# A nanobody at the strand face of Protein veg

The starting design was a 112-residue nanobody (VHH) that lay across several strands of Protein veg, from Clostridia. The structures and effects described here were not measured: they come from computed models, evaluated where the two proteins meet. Residues are numbered sequentially along each chain, rather than by an antibody numbering scheme.

Target sequence: MIKPTKNIADIKQMVKACSYKHVAVRVNLGRNKILSYSGVLSGIYPALFTVKPDDTDFLGKTAYSYSDVLCGSVKIKQIQ

Starting nanobody: EVQLVESGGGLVQAGGSLRLSCVASGITIKGKIMAWYRQPPGNERDWVATITSGKLLYADSVKGRFTVSRDNAKNTLYLQMNSLEPEDTATYYCWDFTYDIWGQGTLVTVSS

In CDR1, the nanobody's Ile33 rested on target residues Ala24, Tyr37 and Ser38. In CDR2, Thr52 met target Ser38, Lys55 reached target His22 and Asp54, and Leu57 lay against target Ile79. Framework residue Trp47 touched the target's final residue, Gln80.

In CDR3, Phe97 covered target Ala24, Val25, Arg26 and Ser36, while Trp95 leaned on target Lys77. Thr98 and Tyr99 both touched target Ile34, and Thr98 also lay against target Ser36, with which it formed a hydrogen bond. The nanobody's Asp100 made a salt bridge to target Lys75.

Each mutant carried one or more swaps in the nanobody and was compared with the template, meaning the best design up to that point.

## The CDR loops around target Ser38 and Asp54

Ile33Phe + Thr98Tyr was strongly disfavored by the calculation. The mutant could not be placed reliably on the target, so its contacts were unknown. Both swaps put aromatic rings where compact, branched side chains had been: Ile33 against target Ala24, Tyr37 and Ser38, and Thr98 against target Ile34 and Ser36. Crowding was a plausible cause, although it could not be assigned to either position alone.

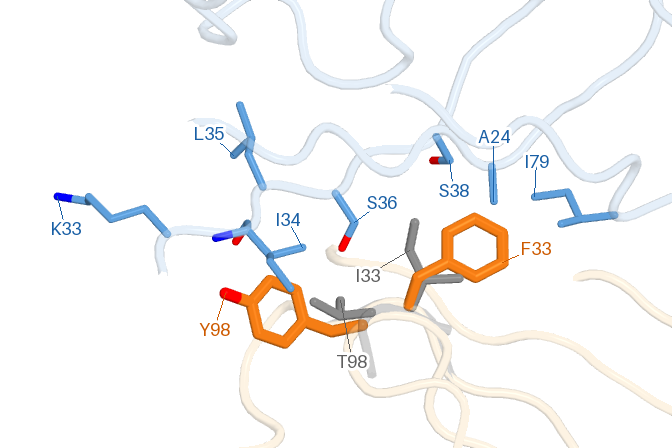
Ile33Phe + Thr98Tyr is laid onto the template's pose near target Ala24, Ile34, Ser36 and Ser38, with old side chains in gray, new ones in orange and target residues in blue. These views use one predicted model apiece and draw its polar contacts as dashes; some don't hold up in repeat predictions, and the text doesn't count them.

Lys55Pro left predicted affinity about the same. Proline kept the contact with target His22 but no longer reached target Asp54. Since both length and positive charge were removed at no evident cost, the lysine's contact with that aspartate probably contributed little. The starting design remained the template.

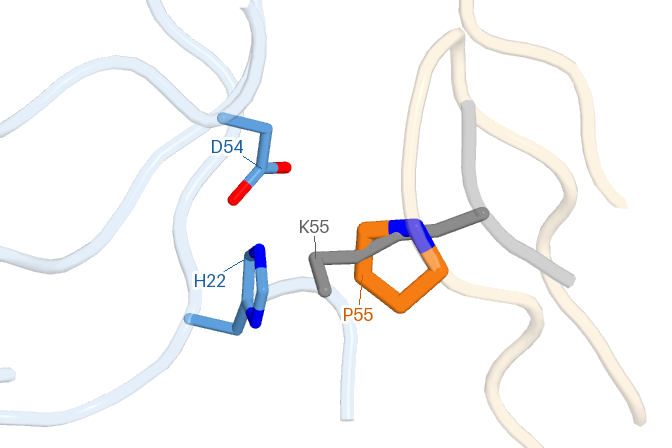
Lys55Pro is shown with target His22 and Asp54.

Ser53Leu ranked level with the template. The CDR2 serine had only grazed target Asp55, whereas leucine settled against it. A hydrocarbon side chain has little to offer a carboxylate, which may explain why the closer contact brought no gain. The swap was not kept.

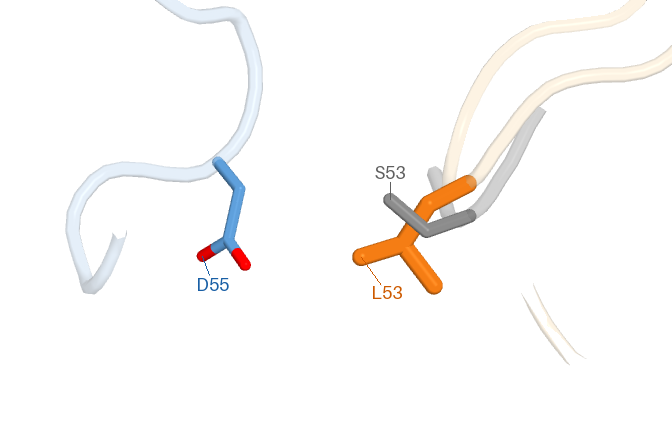
Ser53Leu is shown beside target Asp55.

Gly54Lys was predicted to strengthen binding. Glycine, which has no side chain, had made no lasting contact from this CDR2 position, while lysine lay along target Asp54 and Asp55. A positive side chain is a reasonable partner for an acidic loop, but no salt bridge was seen, so the gain could not be credited specifically to charge. This mutant became the template.

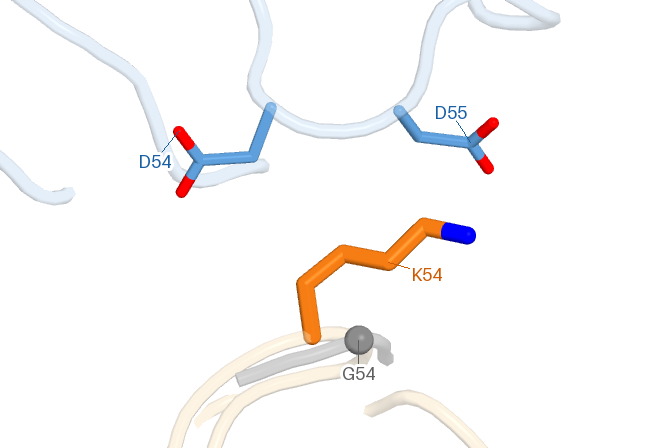
Gly54Lys is shown with target Asp54 and Asp55.

Thr52Tyr ranked lower than the new template. Tyrosine kept the contact with target Ser38 and extended to target Ile79. However, the nanobody's Lys54 lost both target aspartates, and its Lys55 lost target His22. The large ring seemed to have gained its extra reach by displacing the rest of CDR2.

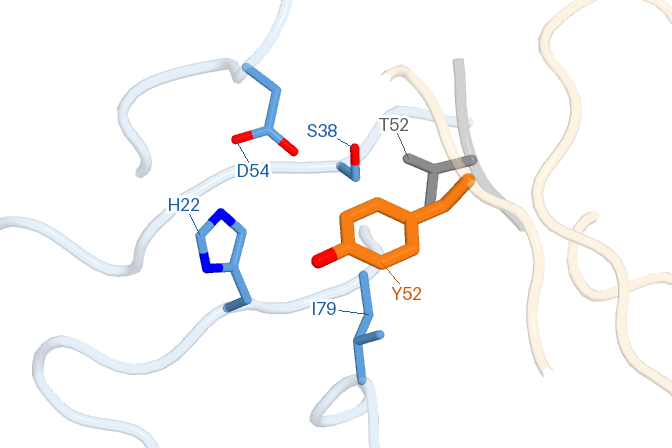
Thr52Tyr is shown among target His22, Ser38, Asp54 and Ile79.

Thr52Ser + Leu57Ile was expected to reduce affinity. Serine, lacking threonine's methyl group, only brushed target Ser38. Isoleucine still met target Ile79 but lost the contact that Leu57 had by then made with target Gln80. Both conservative swaps thinned the packing, and either could have been responsible.

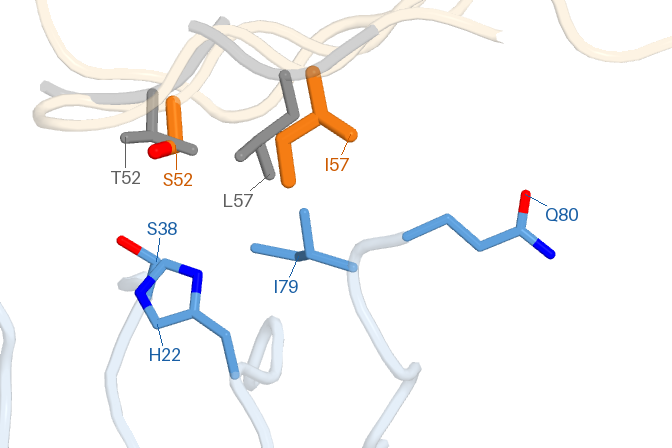
Thr52Ser + Leu57Ile is shown with target His22, Ser38, Ile79 and Gln80.

Lys32Arg + Ser53Ala was favored by the calculation. Neither lysine nor arginine at CDR1 position 32 touched the target consistently, and alanine gave up the serine's faint contact with target Asp55. The new contacts appeared elsewhere, between the nanobody's Ile33 and target Ser36, and between its Thr98 and target Arg26. An indirect adjustment of the loops was possible, but the swapped residues' own contacts did not explain the gain. Both swaps were carried into the template.

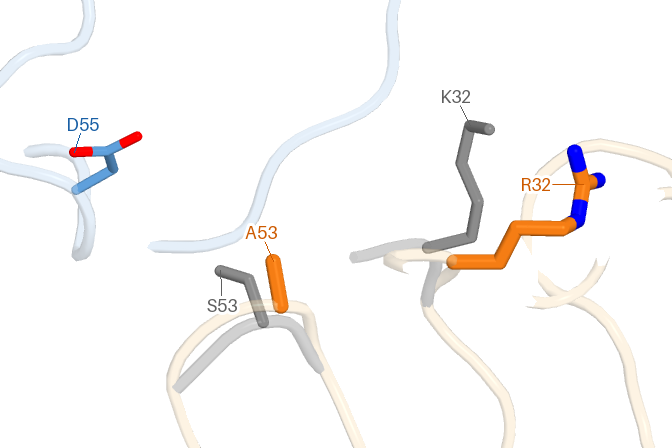
Lys32Arg + Ser53Ala is shown with target Asp55.

## Target Ser36 and the acidic loop

Thr98Asp was expected to enhance affinity. In the template, this CDR3 threonine had hydrogen-bonded to target Ser36 and had engaged target Arg26 through both packing and a backbone hydrogen bond. Aspartate retained only the bond to Ser36.

The surrounding contacts shifted as well. The nanobody's Ile33 and Phe97 left target Ser36, Trp95 gained target Ile79, and Phe97 formed a backbone hydrogen bond with target Lys75. The benefit may therefore have come from CDR3 settling toward the target's C-terminal strand. A negative charge might also have suited a surface bearing Arg26 and Lys75, although Asp98 made no salt bridge. This mutant became the template.

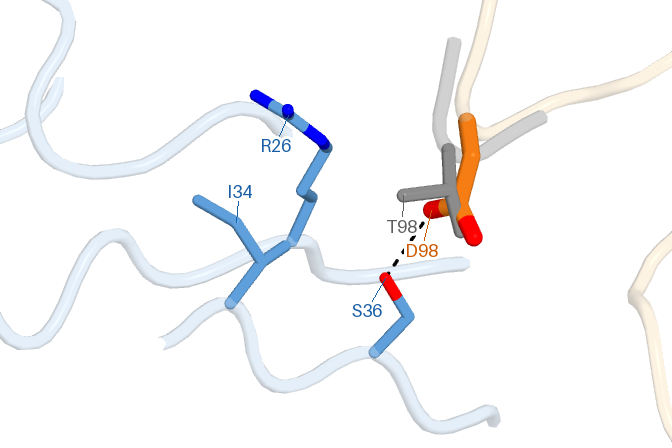
Thr98Asp is shown with target Arg26, Ile34 and Ser36.

Lys54Gly, which restored the original residue, produced no clear change in predicted affinity. The contacts from this position to target Asp54 and Asp55 disappeared, while the nanobody's Lys55 regained target His22. That contact may have compensated, or the intervening swaps may have made Lys54 less useful. A benefit seen in one background evidently need not persist in another. The template kept Lys54.

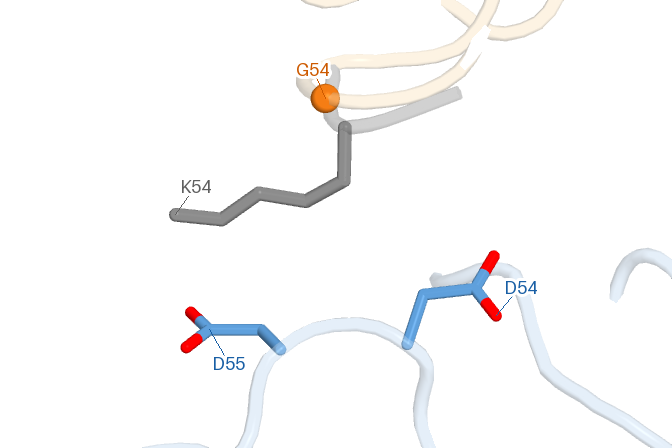
Lys54Gly is shown beside target Asp54 and Asp55.

## The target's C-terminal stretch

Ile33Tyr + Leu57Asn ranked far lower, and the calculation found no dependable binding arrangement. In the template, Ile33 had fitted among target Ala24, Tyr37, Ser38 and Ile79, while Leu57 had covered target His22 and Ile79. Tyrosine may have been too large for the first site, and asparagine too polar for the second. This was another poor result with an aromatic ring at position 33, but again a second swap prevented a firm attribution.

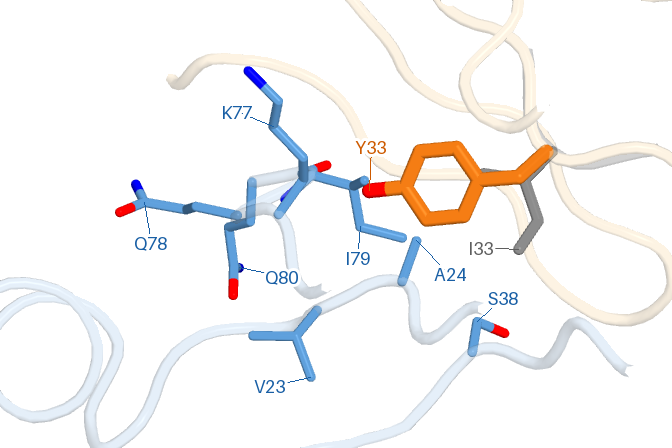
Ile33Tyr is laid onto the template's pose near target Ala24, Ser38, Lys77 and Ile79.

Thr50Lys was predicted to weaken binding greatly, and it too yielded no trustworthy pose. The template's Thr50, in CDR2, had lain against target Ile79 and hydrogen-bonded to its backbone. Threonine can do both at short range because it carries a methyl and a hydroxyl close to the main chain. A long, charged lysine probably could not reproduce that fit.

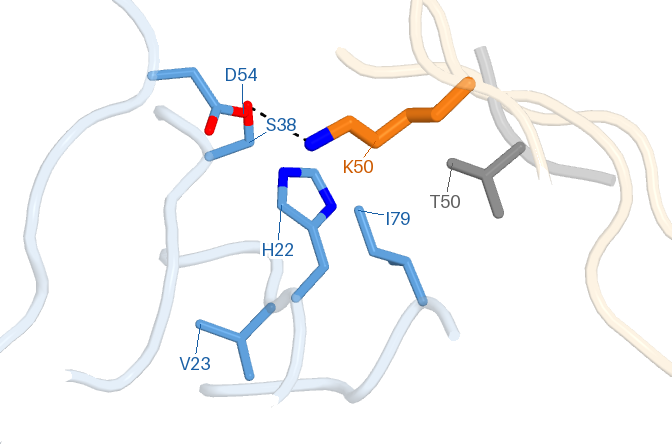
Thr50Lys is shown with target His22, Ser38, Asp54 and Ile79.

With Phe97Glu, predicted affinity was much lower. The phenylalanine had spanned target Ala24, Val25, Arg26, Lys75 and Lys77, with a backbone hydrogen bond to Lys75. Glutamate touched only Ala24 and Lys77, forming a salt bridge and a backbone hydrogen bond with the latter. Elsewhere, the nanobody's Ile33 lost target Tyr37 and Ser38, and Trp47 lost target Ile79.

The new charge pair apparently could not replace a broad ring. Arginine and lysine have long hydrocarbon segments, so a site lined with them can suit a nonpolar partner despite its charge.

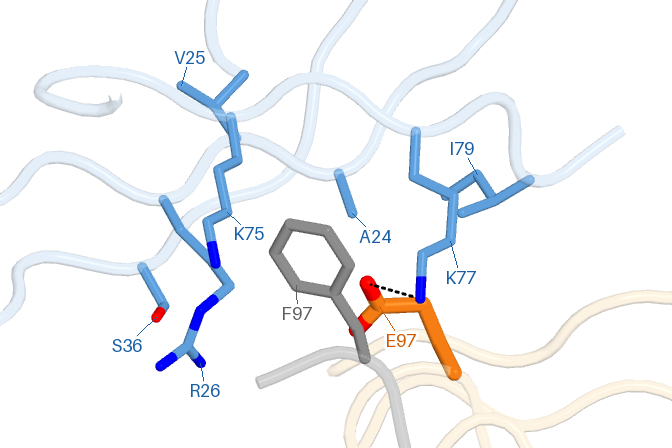
Phe97Glu is shown with target Ala24, Val25, Arg26, Lys75 and Lys77.

Asp100Arg was heavily disfavored by the calculation, leaving the mutant's position on the target uncertain. In this template, the CDR3 aspartate had only skimmed target Lys75 and Lys77, so lost contacts hardly accounted for the result. More likely, a larger, positive side chain was repelled by the two lysines. A residue with little direct contact could thus still be sensitive to a swap.

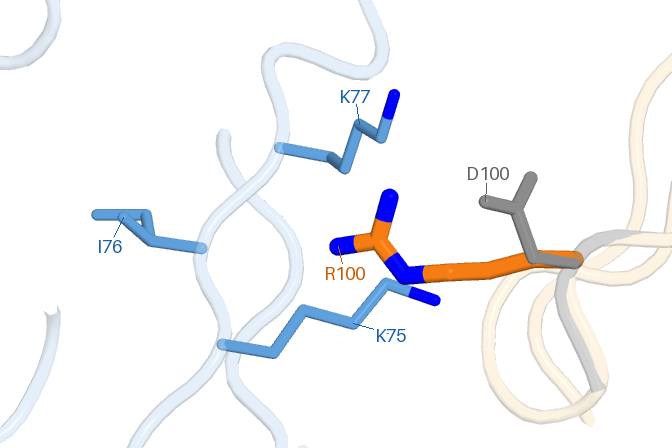
Asp100Arg is laid onto the template's pose beside target Lys75, Ile76 and Lys77.

## The aspartate pair and the strand around Arg26

Lys54Ile ranked about equal to the template. Isoleucine touched target Asp54 and Asp55 just as lysine had, suggesting that positive charge was not required here. The template was unchanged.

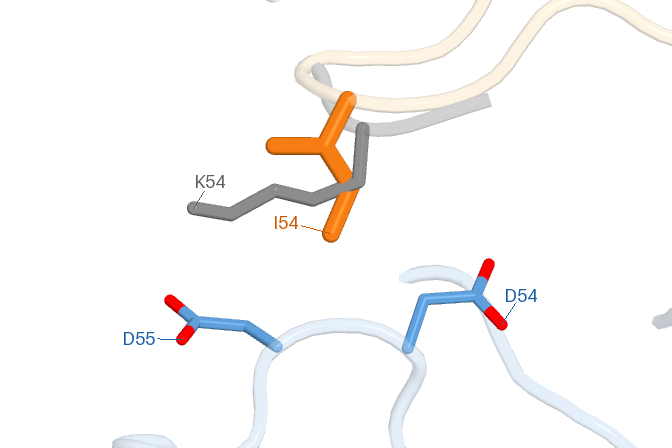
Lys54Ile is shown with target Asp54 and Asp55.

Lys54Val was neither favored nor disfavored by the calculation. The shorter valine reached only target Asp54, and the nanobody's Lys55 picked up target His22. With glycine, isoleucine and valine all comparable to lysine, position 54 appeared permissive in this background. Lys54 stayed in place.

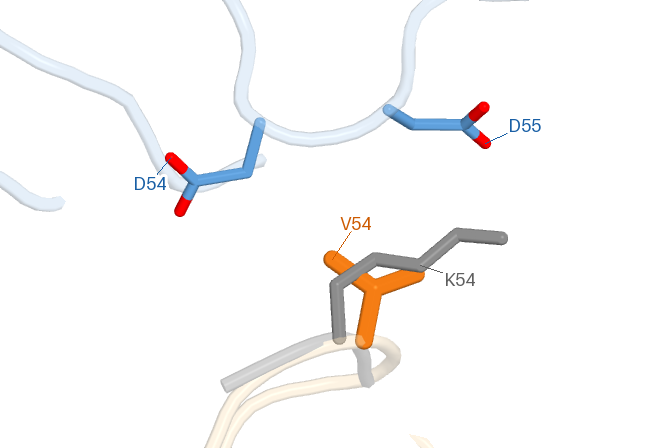
Lys54Val is shown with target Asp54 and Asp55.

Lys55Tyr + Asp98Leu was expected to reduce affinity sharply. Tyrosine kept target Asp54 and added target His22. Leucine lay against target Arg26 and Ile34 and formed a backbone hydrogen bond to Arg26, but the hydrogen bond to target Ser36 was gone. The nanobody's Phe97 returned to Ser36 and lost its backbone bond to target Lys75.

This partly reversed the rearrangement that had accompanied Thr98Asp, making position 98 a plausible source of the loss, although the tyrosine could not be excluded. More extensive packing by the swapped residues had not produced a higher rank.

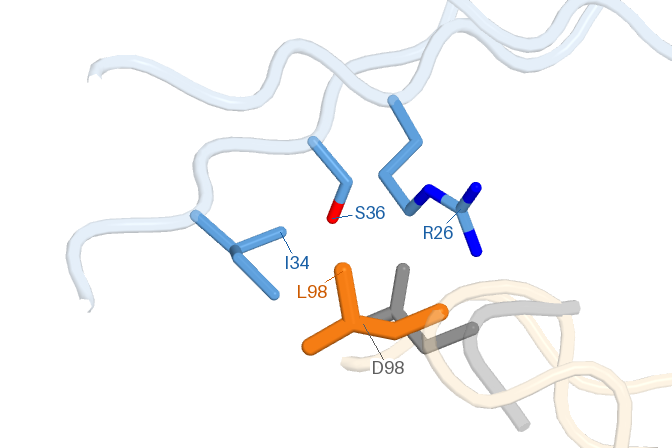
Asp98Leu is shown with target Arg26, Ile34 and Ser36.

Thr52Ala + Phe97Met ranked far below the template. Alanine made only marginal contact with target Ser38. Methionine still covered target Ala24, Val25 and Arg26, but lost target Lys75 and Lys77, including the backbone hydrogen bond.

Polar contacts appeared elsewhere: the nanobody's Lys54 and Asp100 formed salt bridges with target Asp55 and Lys77, respectively, and Asp98 made a backbone hydrogen bond to target Arg26. These apparently did not offset the reduced packing, though the cost could not be divided between the two swaps.

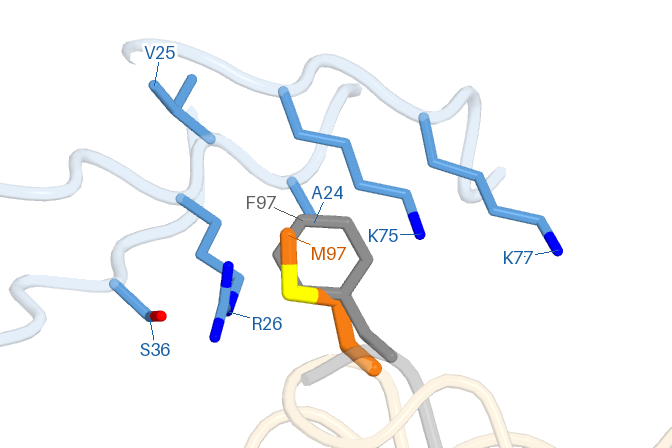
Phe97Met is shown with target Ala24, Val25, Arg26, Lys75 and Lys77.

## The interface as a whole

The best design was the template carrying Lys32Arg + Ser53Ala + Gly54Lys + Thr98Asp. It ranked far higher than the starting nanobody, and its interface was predicted with confidence.

Final nanobody: EVQLVESGGGLVQAGGSLRLSCVASGITIKGRIMAWYRQPPGNERDWVATITAKKLLYADSVKGRFTVSRDNAKNTLYLQMNSLEPEDTATYYCWDFDYDIWGQGTLVTVSS

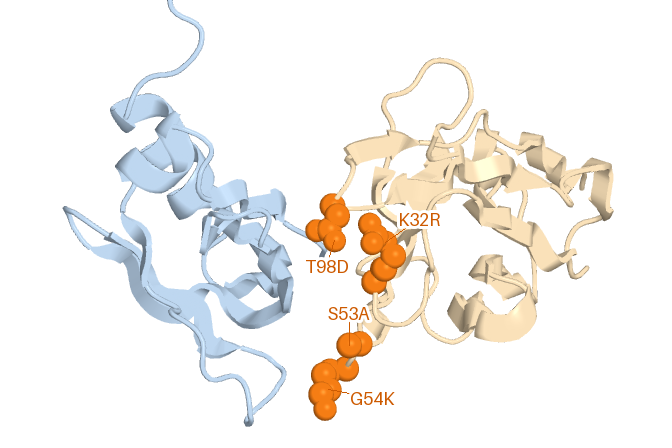
The final complex is shown with the target in pale blue, the nanobody in pale orange and the side chains that differ from the start as orange spheres.

The predictions favored close packing across the target's strands. Nanobody position 97 was best served by the broad phenylalanine ring, reaching from target Ala24 and Arg26 to Lys75 and Lys77. Target Ile79 gathered the nanobody's Ile33, Trp47, Thr50, Leu57 and Trp95, with Thr50 supplying a short-range hydrogen bond to its backbone. Aliphatic residues at positions 33 and 57, and threonine at 52 against target Ser38, ranked above the alternatives tried, although most of that evidence came from paired swaps.

In CDR3, the calculation favored aspartate at position 98, hydrogen-bonded to target Ser36, and preferred aspartate to arginine at position 100, near the target's lysines. CDR2 positions 53 to 55, facing the acidic loop, tolerated more varied chemistry. The changes to avoid, as far as the predictions showed, were a long, charged side chain at 50, a bulky ring at 52 and probably at 33, a positive charge at 100, and any trade of the ring at 97 for a salt bridge.